# Reading a minibinder interface on 2-dehydropantoate 2-reductase

Our target was a bacterial 2-dehydropantoate 2-reductase, possibly a single domain of it: MDCDPDFTTAAWRKLLVNALAGFMVLSGRRSAMFRRDDVAALSRRYVAECLAVARAEGARLDDDVVDEVVRLVRSAPQDMGTSMLADRAAHRPLEWDLRNGVIVRKARAHGLATPISDVLVPLLAAASDGPG

Our starting point was this 94-residue minibinder: SGGSGGEQAAQDAKYRRRAKYYYKENLKTAKKVAAYAKKYPEAKPTLAKAISFYSQATQVYNNVDDPELVLIVVHDLLDDVENLLFMLRLKYDN

Modelled complex:
């Protein structure tokens, strides 16, 4: 067990993985959507945007984490319980809005741009307000 | 004006209460995974994963100062343990 870890870095690493899952919440699709090349490219840009915010918040994450996170979501639908995760996302949108929304709030405090979050977060919030 | 400071403190308290709830649910869910590993030894690697997720939740809950970050991450670690439990139920509950 790691007895002297940087817990802030560990928390941010976990958040990067789960922030990307917001794409599944918004699309209503399972993790196979990340196997599309266009979605994978968008995901890398999104995770890089989140990584910049994590670093500004003191997380010690290497650039390698971008590809690690994208690779994880492309390969692990059963471990994520993709059907249950999508249902939980749809039924508890506040926690997932907070997940993606925290990126924007923290970025503003550091003067960082979040062009992908600026689209994603309002759409997630709108999806959580009820039936369309 | 004191509205901004008081509003943030109230929001942080709400985040902390919700984080505490999800943290307690983490332990409860991990115990359910442990019950499967007691009955089915091939579930022991799944229990090890659940213990790791609960340990991470404990570390974040107790050591990270940002209440919003704590809430988000502890909730997400609960989802991970719940996924493990769901998969065990699919495999062993017939």
């Amino acid at each position: 067990m790691d007895c002297d870890p940087d817990f802030t870095t560990a928390a941010w690493r976990k958040l990067l993985v789960n922030a990307l899952a917001g794409f599944m919440v918004l699309s209503g699709r399972r993790s196979a959507m990340f196997r599309r090349d266009d979605v994978a490219a968008l995901s890398r840009r999104y995770v890089a945007e989140c990584l910049a915010v994590a670093r500004a918040e003191g997380a010690r994450l290497d650039d390698d984490v971008v590809d690690e996170v994208v690779r994880l979501v492309r390969s692990a639908p059963q471990d994520m319980g993709t059907s249950m995760l999508a249902d939980r996302a749809a039924h508890r949108p506040l926690e997932w809005d907070l997940r993606n929304g925290v990126i924007v709030r923290k970025a503003r405090a550091h003067g960082l741009a979040t062009p992908i979050s600026d689209v994603l977060v309002p759409l997630l919030a709108a999806a959580s307000d009820g039936p369309g | 004006s004191g509205g901004s400071g008081g509003e943030q403190a109230a929001q942080d308290a709400k985040y902390r209460r919700r984080a505490k709830y999800y943290y307690k649910e983490n332990l409860k869910t991990a115990k359910k995974v442990a019950a499967y590993a007691k009955k089915y030894p091939e579930a022991k690697p799944t229990l090890a994963k659940a213990i790791s997720f609960y340990s991470q939740a404990t570390q974040v809950y107790n050591n990270v100062d940002d209440p919003e970050l704590v809430l988000i991450v502890v909730h997400d670690l609960l989802d991970d343990v719940e996924n493990l439990l769901f998969m065990l139920r699919l495999k062993y509950d017939n």

Picture the site as a set of helices and neighboring loops, with the binder's third helix lying against them. From that helix, L69, I72 and V73 met a largely nonpolar patch that included the target's A11, W12, L98 and V102. Around it, the binder's acidic E68, D76 and D80 paired with the target's basic R105, R99 and K14, respectively. The binder's second helix rested on target F7, and its first helix reached target E95.

All the structures and binding outcomes here came from computational prediction, with nothing measured. Each variant was built on, and compared with, the best design so far, which we will call the incumbent.

## E68→G and E82→L

With E68→G and E82→L together, predicted affinity fell. In the binder's third helix, E68 had lain against target V102 and formed a salt bridge with R105, while E82 only grazed target R92. Glycine removes those side-chain interactions and tends to loosen a helix. That was a plausible cause, but the variant could not be placed reliably on the target, and neither mutation was tested alone.

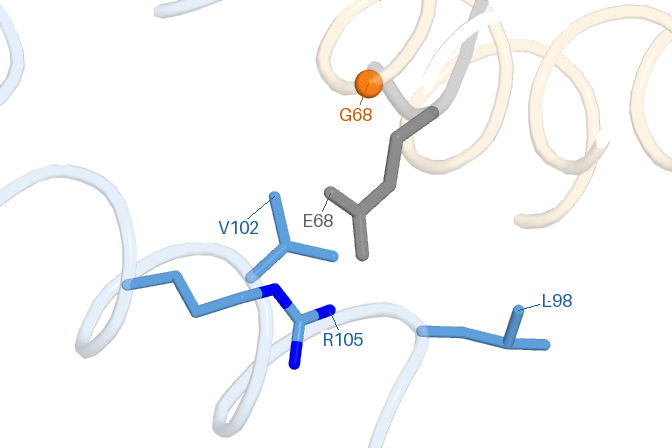
Binder E68→G beside target L98, V102 and R105, with the old side chain gray, the new one orange and target residues blue. Only one of the repeated predictions is pictured each time, with dashes for its possible hydrogen bonds; the description keeps to bonds found in a majority of the models.

## L77→V and N83→L

The pair L77→V and N83→L, also in the third helix, was inferior by the score. Leucine 83 made fuller contact with target M84, but the shorter valine 77 hardly reached target K14, and binder V73 lost its hold on that lysine too. Uncovering K14 may have cost more than the new contact returned.

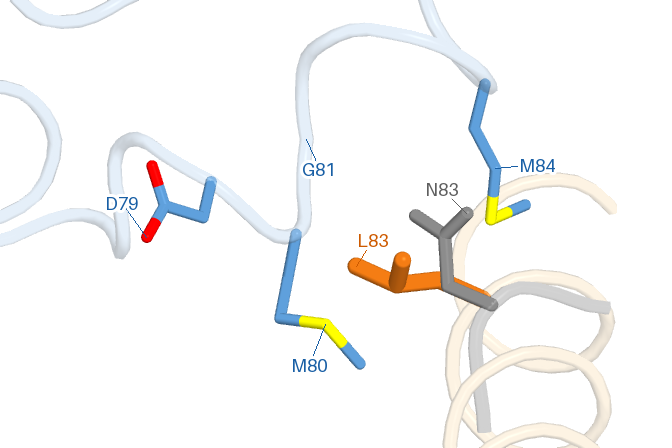
Binder N83→L with target D79, M80, G81 and M84.

## Q59→L

Q59→L left predicted affinity about where it was, so the starting design remained the incumbent. From the binder's second helix, leucine rested on target F7 just as glutamine had. A more hydrophobic partner for that ring apparently offered little.

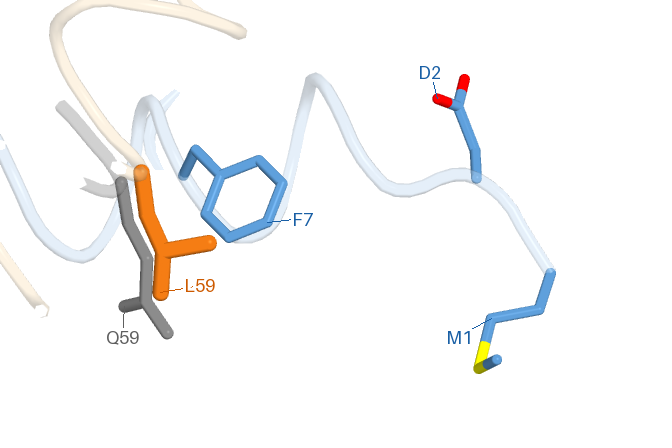
Binder Q59→L near target M1, D2 and F7.

## E68→Y and L69→W

When E68→Y was combined with L69→W, predicted affinity decreased sharply. Binder L69 had nestled against target A11 and W12, where tryptophan may have been too bulky, and tyrosine could not supply the charge that paired with target R105. No trustworthy bound arrangement emerged, so both explanations rested on the old contacts.

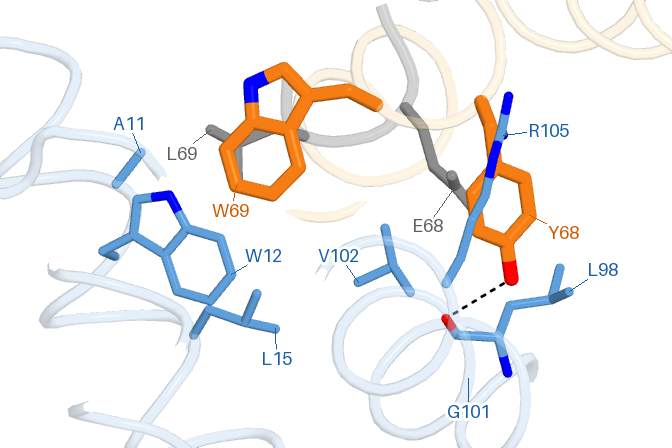
Binder E68→Y and L69→W among target A11, W12, L15, V102 and R105.

## I72→S

I72→S produced a large rise in predicted affinity and became the incumbent. In the binder's third helix, isoleucine had pressed against target L98, R99 and V102. Serine instead made a hydrogen bond to the backbone of L98.

Notice what happened around it. Binder E68 gained a salt bridge to target K106, binder D79 gained one to target R99, and binder H75 settled on target L98, while the first helix lost its contacts with target E95. The smaller side chain may have let the third helix seat more closely.

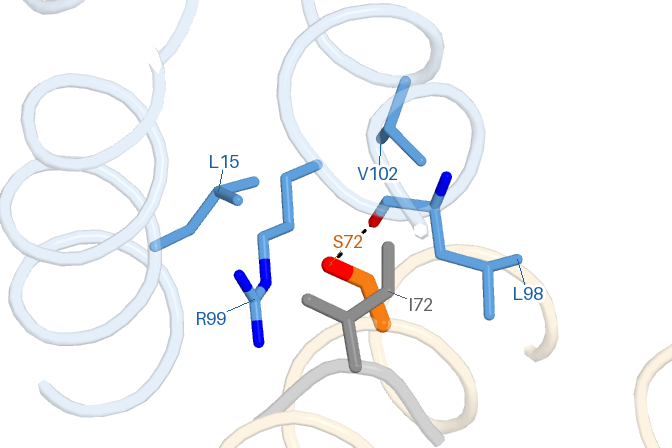
Binder I72→S with target L15, L98, R99 and V102.

## Q59→F and D79→E

Together, Q59→F and D79→E were computed to be strongly unfavorable. Phenylalanine still met target F7, and glutamate kept the salt bridge to target R99. Binder H75 lost contact with target R92 but gained a hydrogen bond to E95. These modest changes did not explain so large a drop.

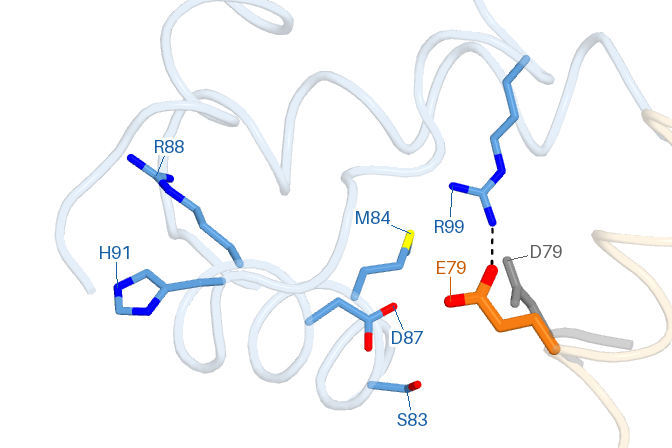
Binder D79→E near target S83, M84, R88 and R99.

## R18→H

Predicted affinity decreased with R18→H. This arginine in the binder's first helix had only brushed target L98, and histidine found no lasting partner. Binder H75 also slipped off target R92. The effect may have been indirect, since there was little direct contact to lose.

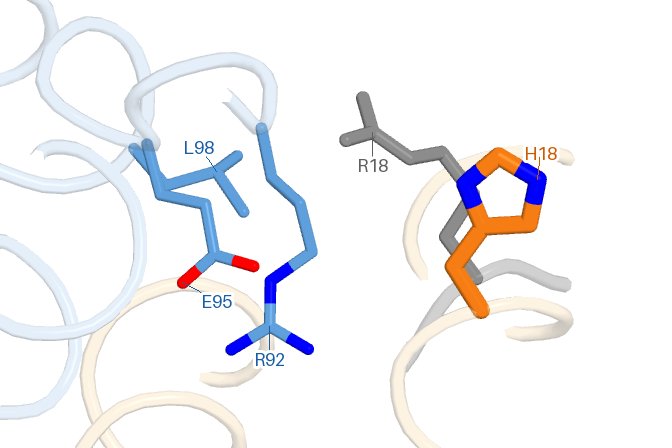
Binder R18→H with target R92, E95 and L98.

## L77→Y

L77→Y was superior by the score, and it joined S72 in the incumbent. Tyrosine lay against target K14, as leucine had, and the neighboring binder D76 now touched that lysine as well. Remember that lysine carries its charge on a long hydrocarbon stem. An aromatic ring can suit both parts, which may explain the gain.

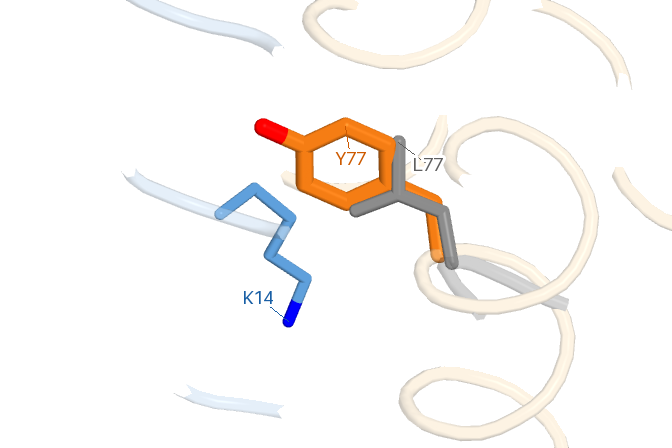
Binder L77→Y beside target K14.

## D79→T and N83→L

Predicted affinity fell for D79→T with N83→L. Binder D79 had formed a hydrogen bond to target S83 and a salt bridge to R99, whereas threonine offered only a hydrogen bond to R99. Leucine 83 leaned on target S83, which asparagine had merely skimmed. Both variants carrying this leucine lost ground, though neither isolated it.

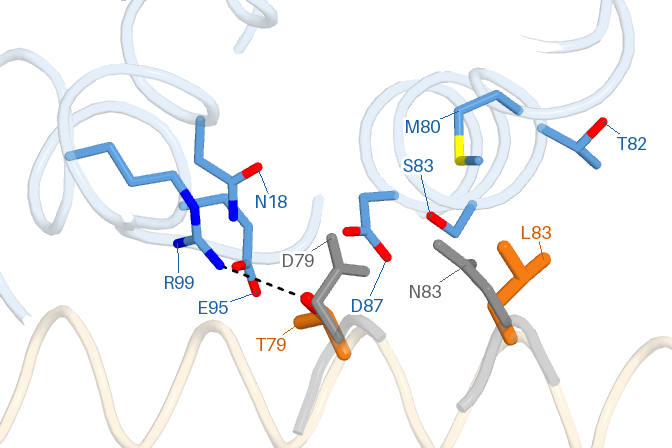
Binder D79→T and N83→L near target T82, S83, E95 and R99.

## Y77→D

Y77→D was far inferior by the score. Aspartate formed a salt bridge with target K14, but the ring's packing disappeared, along with that of binder D76 against the same lysine. Charged groups must shed water to pair, and this pair apparently could not replace the lost surface.

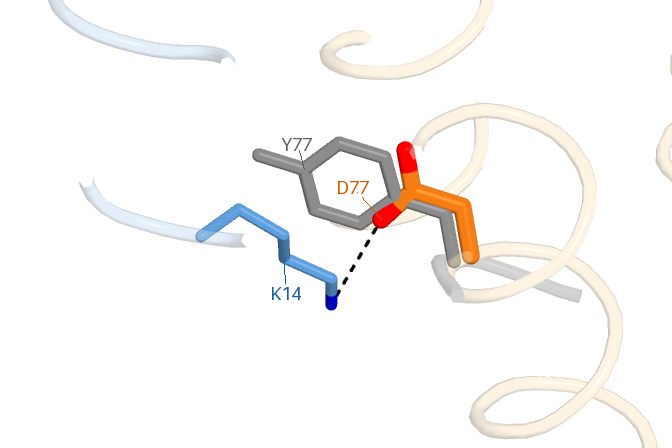
Binder Y77→D with target K14.

## Y77→Q

With Y77→Q, predicted affinity fell steeply. Glutamine still lay along target K14, so the contacts alone did not account for the result. Taken with the other variants at binder position 77, it suggested that a broad, mostly nonpolar face mattered more than simply reaching the lysine.

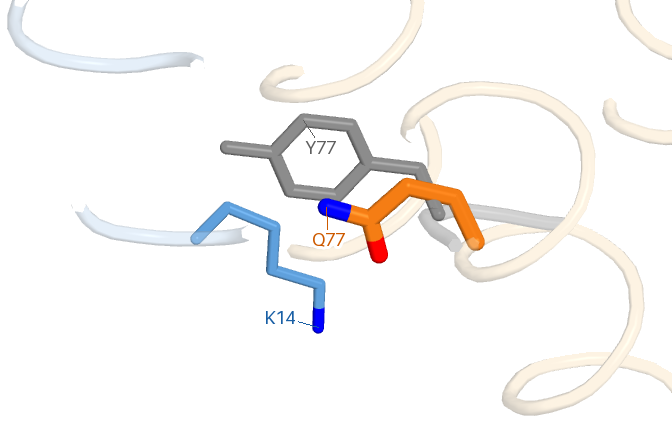
Binder Y77→Q next to target K14.

## Q59→W

Q59→W was computed to be highly unfavorable. Tryptophan kept the contact with target F7, and no lost interaction explained the decline. Because leucine had been tolerated and phenylalanine had appeared in a much poorer variant, one reasonable inference was that this position had little room for a ring.

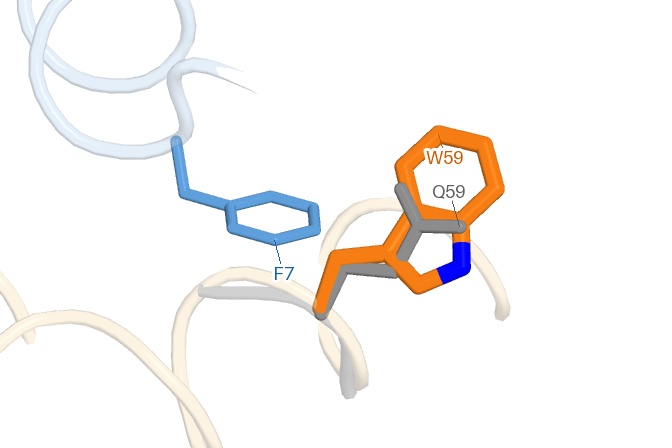
Binder Q59→W beside target F7.

## D79→Q

D79→Q made no appreciable difference to predicted affinity, and the incumbent kept its aspartate. Glutamine exchanged the salt bridge to target R99 and the hydrogen bond to target S83 for hydrogen bonds to target E95 and R99. A negative charge here therefore seemed replaceable.

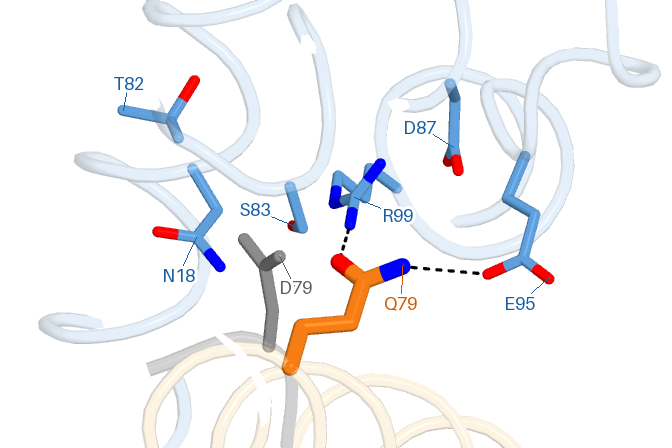
Binder D79→Q among target N18, S83, E95 and R99.

## L71→F and N83→D

The variant with L71→F and N83→D was roughly level by the score and was not carried forward. Phenylalanine 71, in the third helix, touched target L98 as leucine had. Aspartate 83 made hydrogen bonds to the target backbone at G81 and S83 and to the S83 side chain, and binder M87 reached the target's D79. The added bonds may only have repaid the cost of taking a charge out of water, or the mutations may have offset each other.

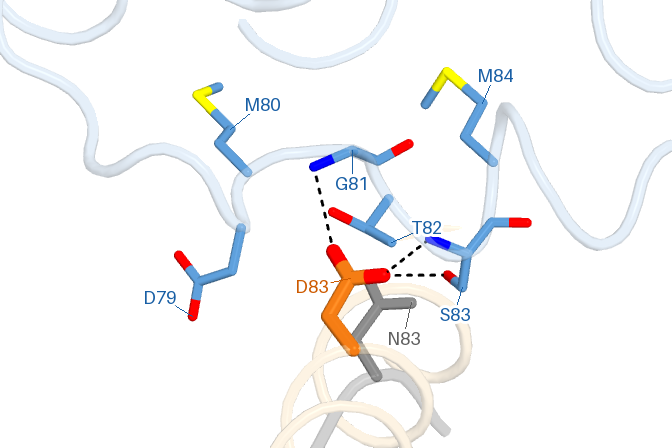
Binder N83→D alongside target residues D79 through M84.

## D76→G and D79→W

Predicted affinity increased with D76→G and D79→W, and both entered the incumbent. Binder D76 had made a hydrogen bond to target N18, and both aspartates had formed salt bridges with target R99. Now glycine scarcely met the target, while tryptophan spread across its M84 and R99.

Farther along the helix, binder N83 gained hydrogen bonds to the target backbone at D79 and T82, and binder F86 came against target S83. Perhaps glycine made room for the helix to settle while tryptophan supplied a broad surface, but the credit belonged to the pair.

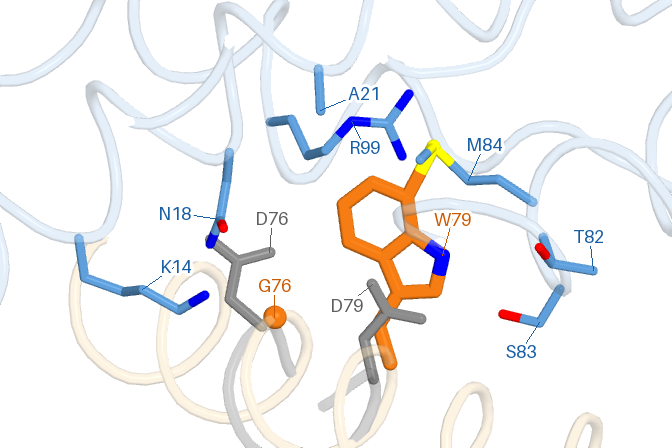
Binder D76→G and D79→W with target K14, N18, M84 and R99.

## G76→Y

G76→Y was computed to be unfavorable. Tyrosine touched target N18, L98 and R99 and made hydrogen bonds to R99 and the E95 backbone, far more than glycine had done. Yet binder N83 lost its hydrogen bonds to the target backbone at D79, T82 and S83. Filling this space may have levered the helix away from that stretch.

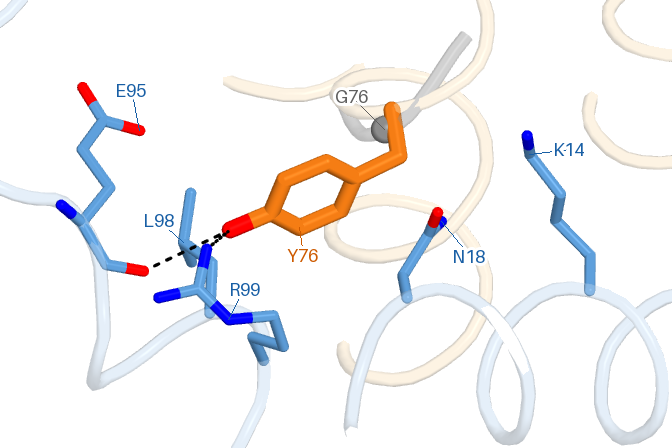
Binder G76→Y amid target K14, N18, E95, L98 and R99.

## Q59→F and H75→F

Combining Q59→F with H75→F decreased predicted affinity. Position 59 stayed on target F7, and position 75 stayed on target E95 and L98, but phenylalanine could not reproduce histidine's hydrogen bond to E95. That loss, the ring at 59, or both could have been responsible.

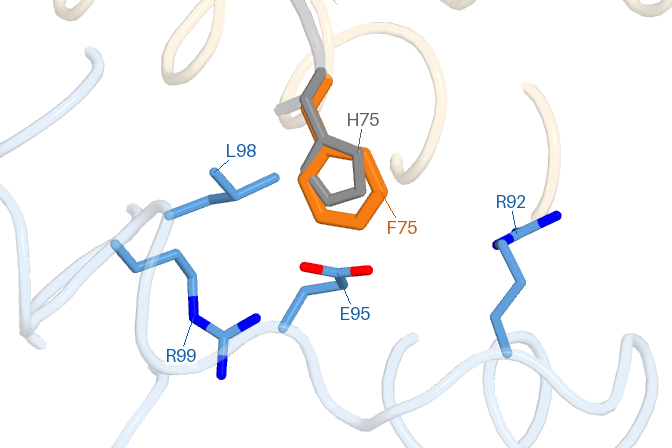
Binder H75→F near target R92, E95, L98 and R99.

## E68→R and F86→D

E68→R with F86→D was markedly inferior by the score. Arginine still touched target V102, but it gave up the salt bridges to target R105 and K106 and put a positive charge beside R105. Toward the other end of the helix, aspartate 86 lost the packing that phenylalanine had made with target T82, S83 and A86. Both ends probably suffered.

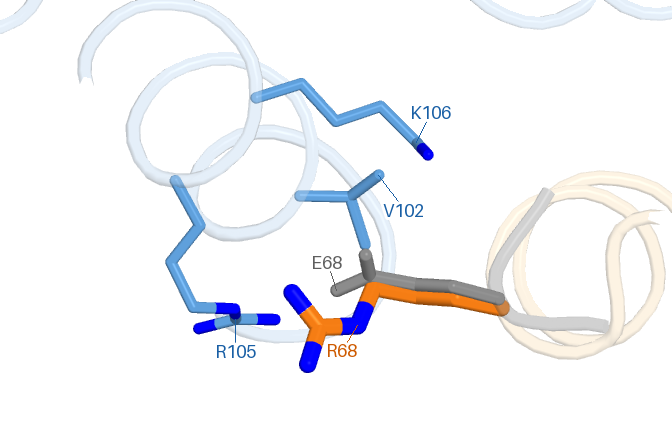
Binder E68→R with target V102, R105 and K106.

## G76→D and F86→Y

For G76→D with F86→Y, predicted affinity fell. Aspartate recovered its contact with target N18 and its salt bridge to R99, but tyrosine 86 made no consistent contact. Its added hydroxyl may have fitted poorly, or the side chain at 76 may have shifted the helix.

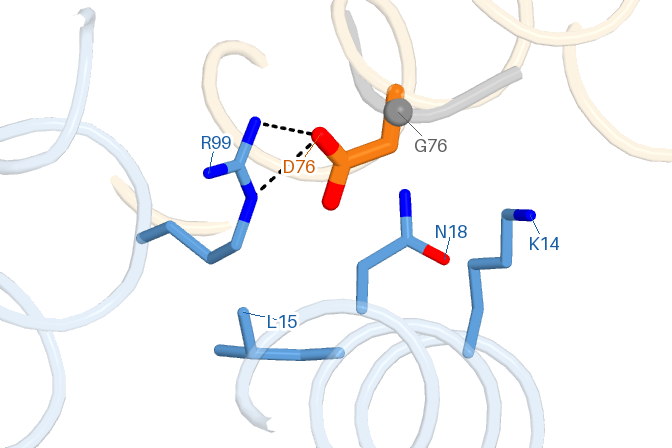
Binder G76→D beside target K14, L15, N18 and R99.

## I72→S, D76→G, L77→Y and D79→W together

The best design carried these four mutations, all in the third helix. Its interface was predicted with confidence, and it was far superior to the start by the score.

Here is its sequence: SGGSGGEQAAQDAKYRRRAKYYYKENLKTAKKVAAYAKKYPEAKPTLAKAISFYSQATQVYNNVDDPELVLSVVHGYLWDVENLLFMLRLKYDN

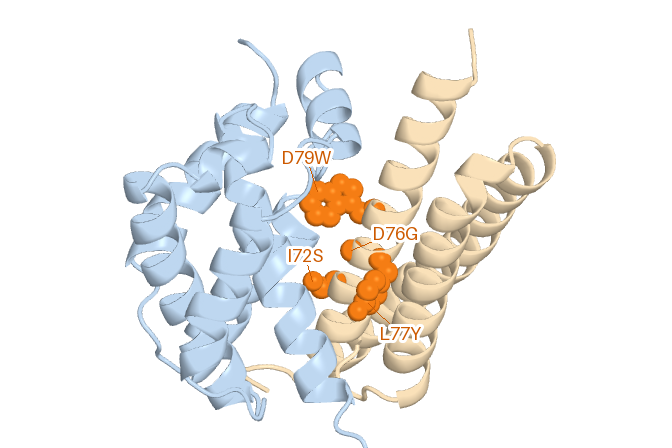
The whole final complex, with the target pale blue, the binder pale orange and the side chains that differ from the start as orange spheres.

So what did this target want? The predictions favored a binder whose third helix carried most of the interface, with small side chains at close approaches and broad ones nearby. The clearest evidence, from single mutations, supported serine at 72 against the backbone of target L98 and tyrosine at 77 against target K14. Glycine at 76 and tryptophan at 79, the latter covering target M84 and R99, were favored as a pair.

More tentatively, the paired mutations argued for keeping an acid at 68 beside target R105 and K106, leucine at 69 against target A11 and W12, histidine at 75 for target E95, and phenylalanine at 86 on target T82, S83 and A86. The best design also retained a hydrogen-bonding side chain at 83 and the salt bridge from binder D80 to target K14.

In the binder, the predictions disfavored aromatic bulk at 59 or 76, aspartate or glutamine at 77, histidine in place of R18, and probably a positive charge at 68. Above all, they favored side chains that appeared to let the whole helix sit well, even at the price of a local salt bridge or hydrogen bond.